Designing a minibinder against 2-C-methyl-D-erythritol 2,4-cyclodiphosphate synthase

The target is this synthase from Chloroflexota: MRVGTGFDVHNLNNNRKLILGGVEIPFGKGLEGHSDGDVVIHAIIDSLLGASGLGDIGQYFPSSDMKYKDINSISLLESTLEIINAAGWSIGNIDVTIIAQEPKLSTFIELIKTSLSTALNIKSNLINIKATTTDGLGFIGQGKGIACQSVALIE

The starting binder has 86 residues: GDDDDDDRIRKVGVARNKDGKWVAAGVYENSFFKFALELSDEEVEAIKKDPEEAKKKFKNKGDIDLKIFDDEDEFLDFFAELLKKR

Computed backbone of the complex, before any changes:
């Protein structure tokens, strides 16, 4: 068994849709990035690659490559699953923390879990998702960005 | 065409979650993303009475195939099957 971690953060922008775990969340703002800005999926990818000892998201899906511009991050997650499986690993469990002042995410947690577990072809109880604020502190608390941390166990 | 900037929704599922909140989910036509929305009790009752209220709430020009699920697990299965090839 191995463990890996991932961390990602993106700026909020008024001209983007908010995509978290492959789900469009109503907010009026969204996250910047070359892909869809999905900070949840990006953190999960890094945790899976980290646990596998295979590097990070930038090695496999570099932002300089135009074929990933505005791509659906679910596709990157599915590709990552293929990469770790080819290396002989399977997912044990994943624990996710979304760090956001707004929007409130509690209503959407089960949909985000379902979206991710479907893409990874695992039971939904192998993914846990938590959301927390920074109590108004710093750039996240001021509504300038959203971060995500992921911990993955592989076997 | 002239209304290509509209997001069109063809299927929407609606269910009450374990916290008592109404949640709607669907897919915009030609989108790779599933959307989610919270609905008020008043909005759900209005949609039950008049399907045109769904078009207004989702800002959709066409008819919406809307299903209200009694069971959250059935709704989550519906959500999981959105965008899957069958």
């Amino acid at each position: 068994m191995r463990v890996g971690t991932g961390f990602d953060v993106h700026n909020l922008n008024n001209n983007r849709k908010l995509i978290l775990g492959g789900v469009e969340i109503p907010f009026g703002k969204g996250l910047e990035g070359h892909s869809d800005g999905d900070v949840v999926i990006h953190a999960i990818i890094d945790s899976l690659l980290g646990a596998s000892g295979l590097g990070d998201i930038g090695q496999y899906f570099p932002s300089s490559d135009m074929k990933y511009k505005d791509i659906n991050s679910i596709s990157l997650l599915e590709s990552t699953l293929e990469i770790i499986n080819a290396a002989g690993w399977s997912i044990g469990n994943i624990d996710v923390t979304i760090i956001a002042q707004e929007p409130k995410l509690s209503t959407f947690i089960e949909l985000i879990k379902t979206s991710l577990s479907t893409a990874l072809n695992i039971k939904s109880n192998l993914i846990n998702i938590k959301a927390t604020t920074t109590d108004g502190l710093g750039f996240i608390g001021q509504g300038k960005g959203i971060a995500c941390q992921s911990v993955a166990l592989i076997e | 065409g002239d209304d290509d900037d509209d997001d069109r929704i063809r299927k929407v599922g609606v269910a009450r979650n374990k916290d008592g909140k109404w949640v709607a989910a669907g897919v915009y036509e030609n989108s790779f993303f599933k959307f989610a929305l919270e609905l008020s009790d008043e909005e759900v009752e209005a949609i039950k009475k008049d399907p045109e209220e769904a078009k207004k709430k989702f800002k959709n020009k066409g008819d919406i195939d809307l299903k209200i699920f009694d069971d959250e697990d059935e709704f989550l299965d519906f959500f999981a099957e959105l965008l899957k090839k069958r």

The site has a loop side and a helical side. Binder strand 3 pairs with the backbone of target E24 and places F33 against target I19, D36 and N72, while binder helix 3 lies along the target helix carrying E110, L111, T114, S115 and T118. All structures and binding effects here are computed, not measured. Each candidate is compared with its parent, the best design so far, and residues belong to the binder unless marked as the target's.

The first candidate is N17Q+E72K+K84F. N17 and E72 only graze target T107 and E110, respectively, while K84 in helix 3 rests on target T118. It scores far below the parent. No reliable pose emerges, so there are no new contacts to interpret and no single mutation to blame.

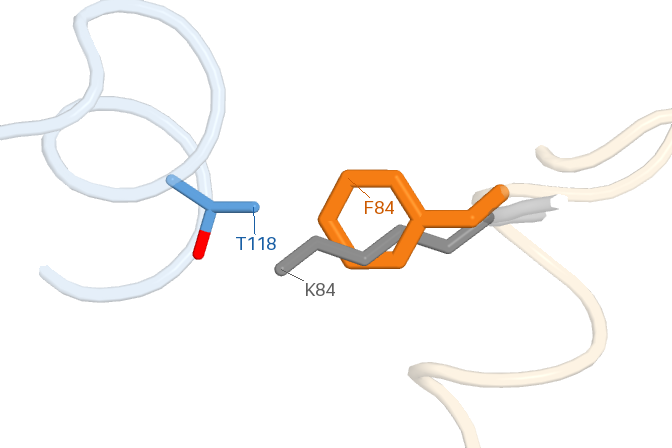
K84F near target T118, overlaid on the parent's pose, with the old side chain gray, the new one orange and the target blue. Here and below, any dashes link polar atoms that lie close in one sampled model; the text follows the consensus of the predictions, so the two can differ.

In K21S+K34Y+A36I, K21 brushes target T107, K34 and A36 both form backbone hydrogen bonds with target E24, and A36 also meets target F108. The calculation strongly disfavors this candidate. Its placement is uncertain; bulkier side chains may disturb the strand pairing, but that is conjecture.

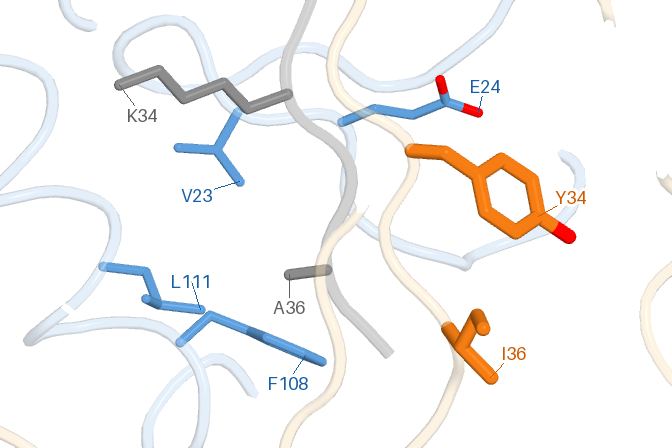
A36I and K34Y overlaid on the parent's pose, with target V23, E24, F108 and L111.

Next is F33K+E38D+F79Y. F33 sits against the target loops, E38 hydrogen-bonds to target T107, and F79 covers target V23, L111, T114 and S115. The modelled interface deteriorates. K33 finds no lasting partner, D38 trades the hydrogen bond for contact with target F108, and Y79 keeps only target L111 and T114. K18 also loses its salt bridge to target E110. Any of these losses could contribute.

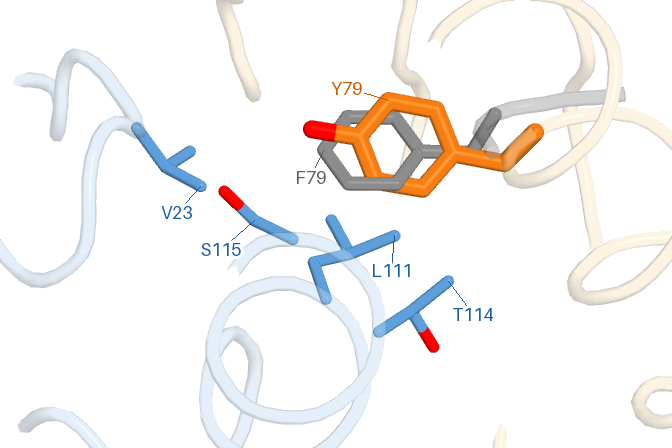
F79Y with target V23, L111, T114 and S115.

Y28R+F35R+E38Y replaces two aromatics that skim target E24, plus the glutamate bonded to target T107. It is predicted to bind much worse. R35 forms a salt bridge with target E24, but both arginines approach the positive target K17, and Y38 touches target T107 without a hydrogen bond. Repulsion and lost contacts, including the K18 salt bridge, plausibly outweigh the gain.

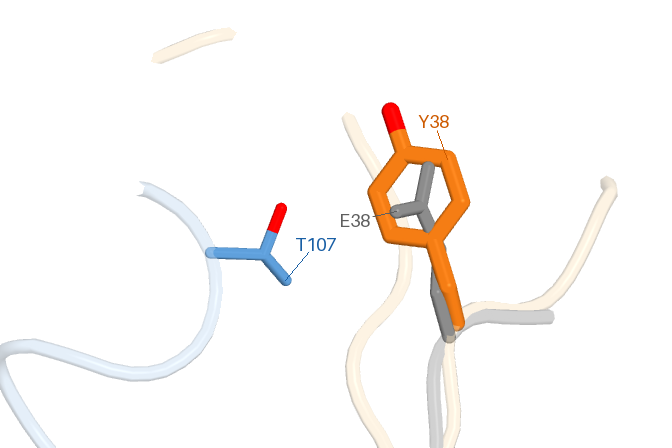
E38Y beside target T107.

Y28R+F33Y+K34I changes Y28 at the fringe of target E24, F33 on target I19, D36 and N72, and K34 in the backbone pairing. The modelled interface improves, and this becomes the parent. Y33 keeps the ring's packing and adds a hydrogen bond to target D36. I34, a β-branched residue suited to strands, preserves the pairing. R28 forms a salt bridge with target E24, though it lies near target K17 and the K18 bridge disappears. The new polar contacts may help, but the credit belongs to the set.

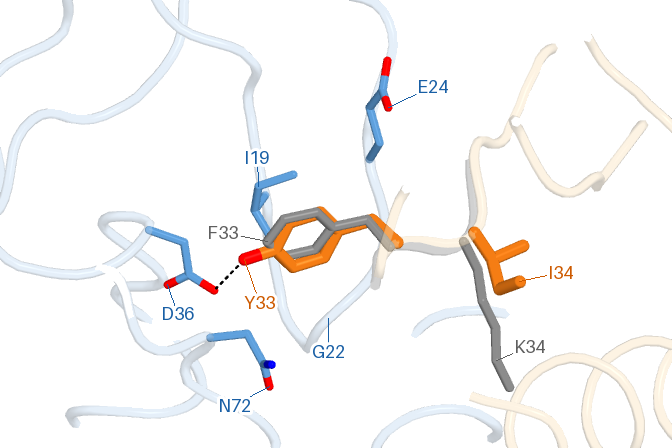
F33Y and K34I with target I19, G22, E24, D36 and N72.

Y33F+F35N+A36N alters strand 3 where Y33 bonds to target D36, F35 leans on target E24, and A36 pairs with that same glutamate. The result is a far poorer predicted binder. F33 leaves its loop contacts, N35 meets target P26, and N36 touches target F108 without pairing. F32 now pairs with target E24 and E38 loses target T107, suggesting that the strand has slipped out of register.

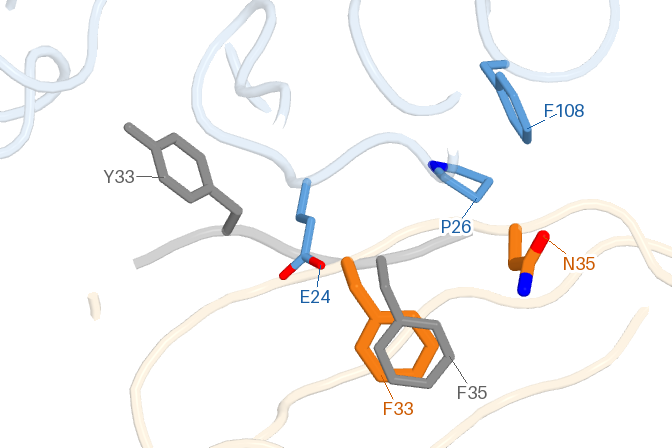
Y33F and F35N with target E24, P26 and F108, the parent overlaid on the new pose.

L76Q changes a helix 3 leucine lying against target E110. It scores below the parent. Q76 hydrogen-bonds to target T114, and R86 gains bonds to target G22 and S115. These apparently fail to replace the leucine's packing, perhaps because polar groups must shed water to make them.

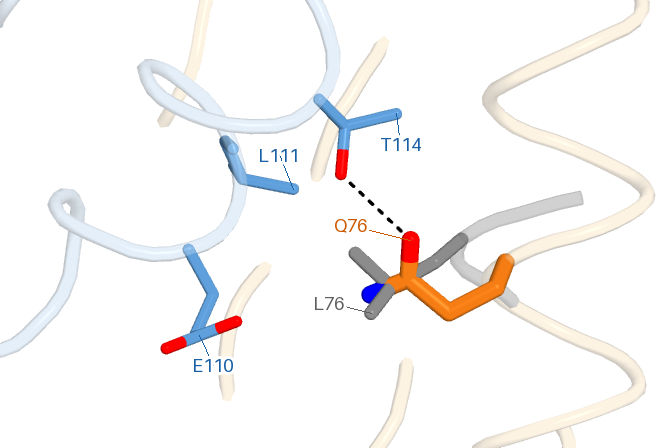
L76Q with target E110, L111 and T114.

Y33W enlarges the ring that sits on target I19 and N72 and bonds to target D36. Predicted binding is much worse. Yet W33 keeps all of this and also reaches target G22, so the contacts do not explain the drop. An indole may simply be awkward to fit here.

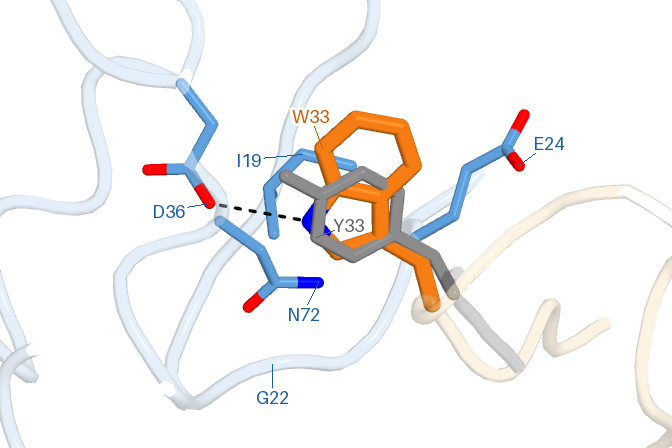
Y33W with target I19, G22, E24, D36 and N72.

In E38P+L76M+A80G, E38 bonds to target T107, L76 rests on target E110, and A80 grazes target T114 and T118. The calculation disfavors the combination. P38 contacts target T107 and F108 without the hydrogen bond, M76 shifts to target T114, and G80 has no stable contact. Proline in a strand and glycine in a helix may also strain the fold.

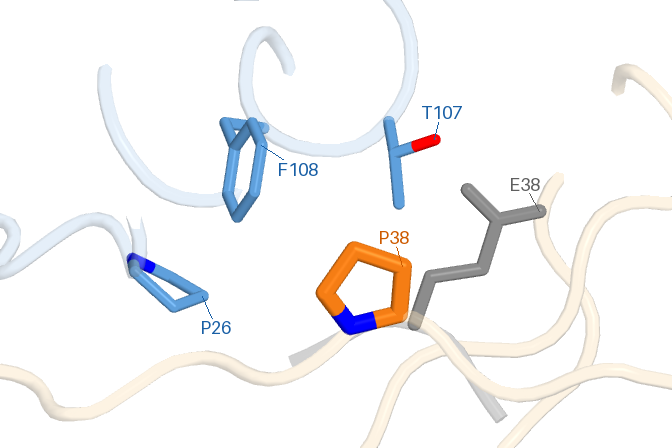
E38P with target P26, T107 and F108.

F79K puts a charge in place of the ring contacting target V23, L111 and T114. The modelled interface deteriorates sharply. K79 retains only target L111, while binder V23, F75 and L76 lose packing against the target helix. This largely nonpolar patch probably accommodates a charge poorly, unsettling the neighbors too.

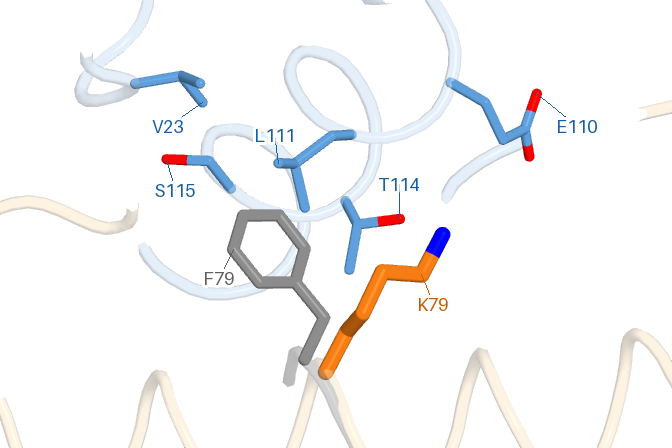
F79K with target V23, E110, L111, T114 and S115.

I34S shrinks a residue whose backbone pairs with target E24. The candidate scores about level with the parent, which is retained. S34 keeps the pairing and adds hydrogen bonds to target G22, while F35 loses its packing against target E24. The backbone seems to matter more here than the side chain.

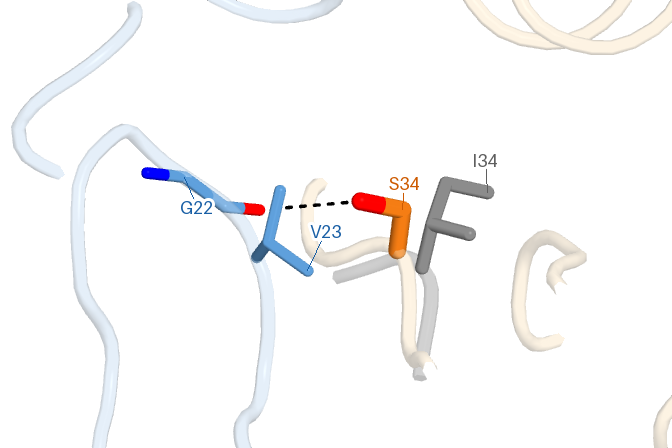
I34S with target G22 and V23.

D2N+Y33K+K84R changes a loop residue with no regular partner, the tyrosine bonded to target D36, and the lysine on target T118. Predicted binding is essentially unchanged, so the parent stays. N2 remains free, R84 loosens from target T118, and K18 regains its salt bridge. Unlike in the earlier lysine candidate, K33 lies along the target loops and forms a salt bridge with target D36, possibly standing in for tyrosine.

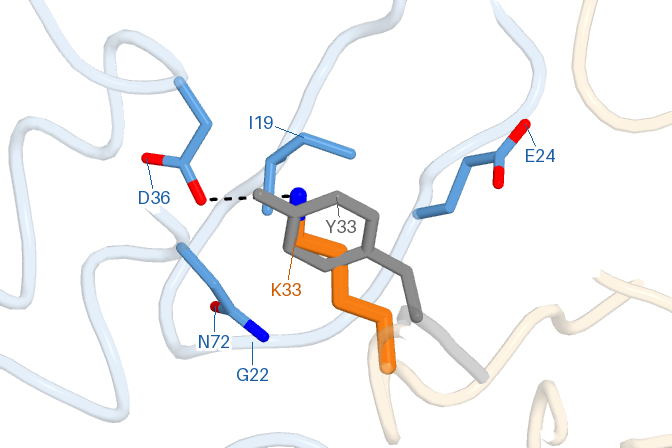
Y33K with target I19, G22, E24, D36 and N72.

In N17Y+Y33M+F79Y, N17 skims target T107, Y33 bonds to target D36, and F79 covers target V23, L111 and T114. The calculation has no clear preference, and nothing is carried forward. M33 moves onto target I19, G22 and V23, Y79 keeps only target L111, and Y17 brushes the target helix. Methionine's nonpolar packing may offset the missing hydrogen bond.

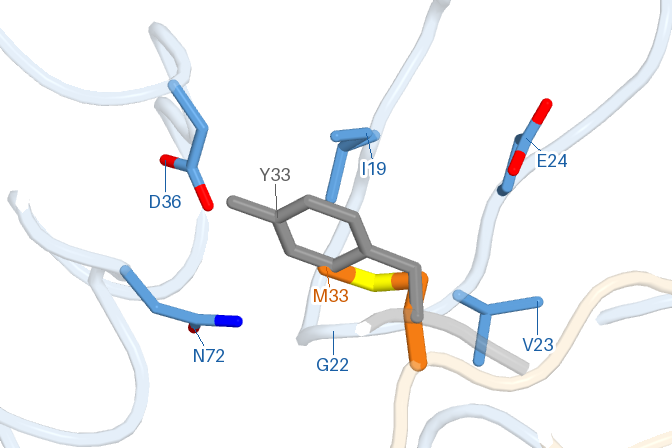
Y33M with target I19, G22, V23, E24, D36 and N72.

L37G removes a strand 3 side chain resting on target P26. It scores much like the parent and is not kept. G37 makes only glancing contact with target P26 and F108, while E38 picks up target F108. The leucine looks dispensable, or its loss is compensated.

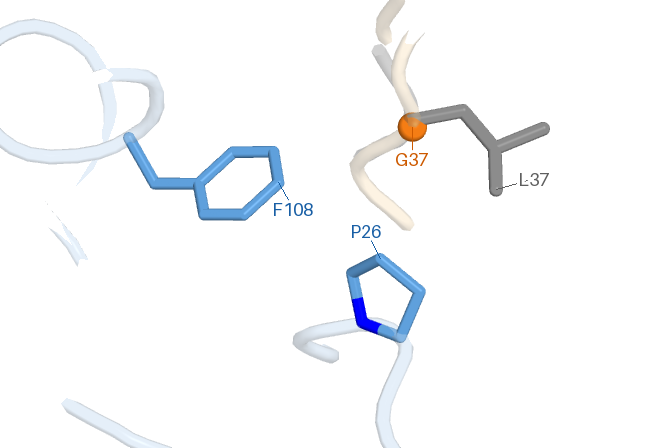
L37G with target P26 and F108.

V23Y+Y33V+L37V changes binder V23 on target T107 and L111, Y33 against the target loops, and L37 on target P26. This is a poorer predicted binder. Y23 keeps its partners, but V33 loses the tyrosine's contacts, V37 loosens, and A36 no longer pairs with target E24. Valine may be too short for position 33, though its effect is not isolated.

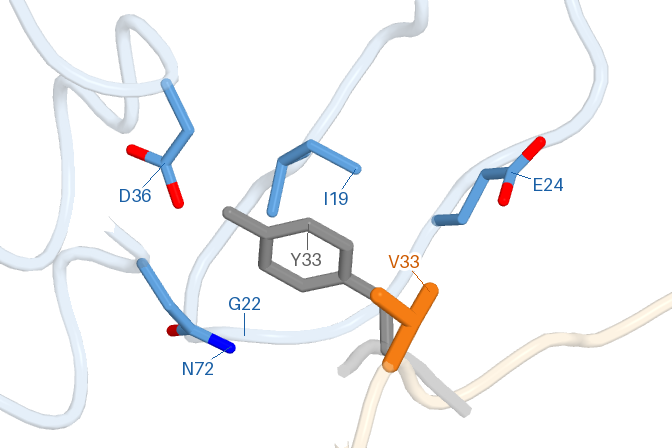
Y33V with target I19, G22, E24, D36 and N72.

D7V replaces a loop aspartate that has no persistent target contact. It is predicted to bind worse. V7 has none either, so direct contacts offer no explanation; altered charge or loop behavior is a possibility.

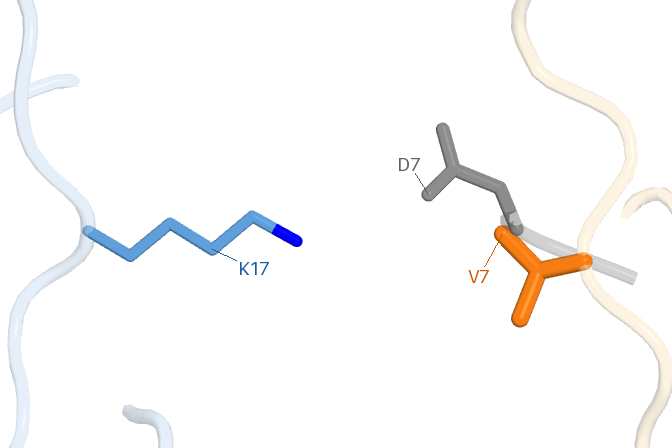
D7V with target K17.

L76R+F79G+A80S reworks helix 3, where L76 meets target E110, F79 covers target V23, L111 and T114, and A80 grazes target T114 and T118. The candidate scores below the parent. R76 moves to target T114 and S80 hydrogen-bonds to target T118, but G79 hardly reaches the target. Lost hydrophobic packing and a more flexible helix are likely costs.

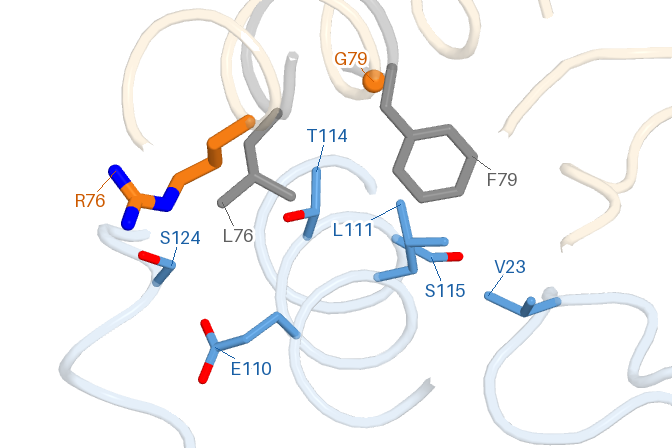
L76R and F79G with target V23, E110, L111, T114, S115 and S124.

F79I exchanges the ring on target V23, L111 and T114 for a smaller, branched side chain. The calculation favors it, and it is kept. I79 contacts only target L111, but I34 gains packing on target S115 as L83 loses it, and R86 hydrogen-bonds to target S75. A compact hydrophobe may let the surrounding interface settle better.

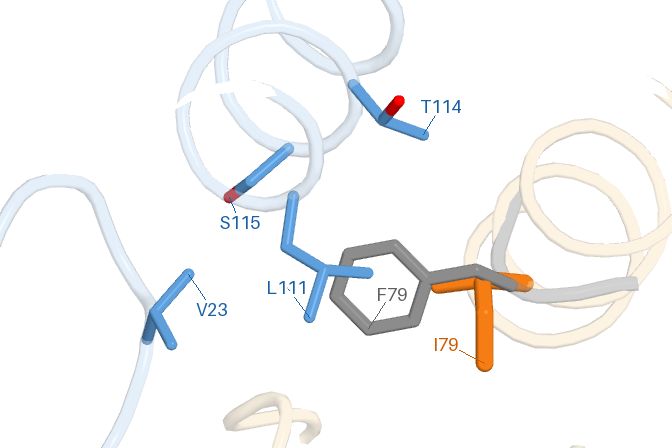
F79I with target V23, L111, T114 and S115.

The best design overall carries Y28R+F33Y+K34I+F79I, has a confidently modelled interface, and is predicted to bind far better than the start: GDDDDDDRIRKVGVARNKDGKWVAAGVRENSFYIFALELSDEEVEAIKKDPEEAKKKFKNKGDIDLKIFDDEDEFLDFIAELLKKR

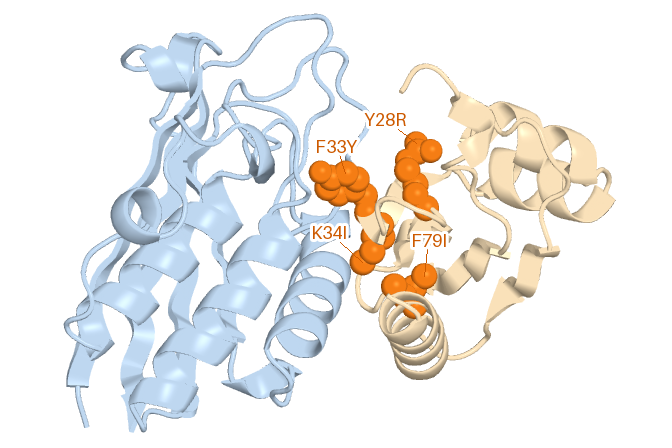
The final complex, with the target pale blue, the binder pale orange and side chains that differ from the start as orange spheres.

On the loop side, the predictions favor a strand whose positions 34 and 36 pair with the backbone of target G22 and E24. Isoleucine or serine serves at 34, and the best design keeps F35 on target E24 and P26, a small A36 against target F108, and E38 bonded to target T107. Position 33 suits tyrosine, which combines loop packing with a hydrogen bond to target D36; lysine and methionine are tolerated in some combinations. R28 can form a salt bridge with target E24, although its benefit is never tested alone.

On the helical side, the predictions favor nonpolar residues around target L111: F75, leucine over glutamine at 76, and isoleucine over phenylalanine at 79. They disfavor lysine at 79, tryptophan at 33 and valine at 7, along with combinations that disrupt the strand pairing, remove the E38 hydrogen bond or cluster arginines near target K17.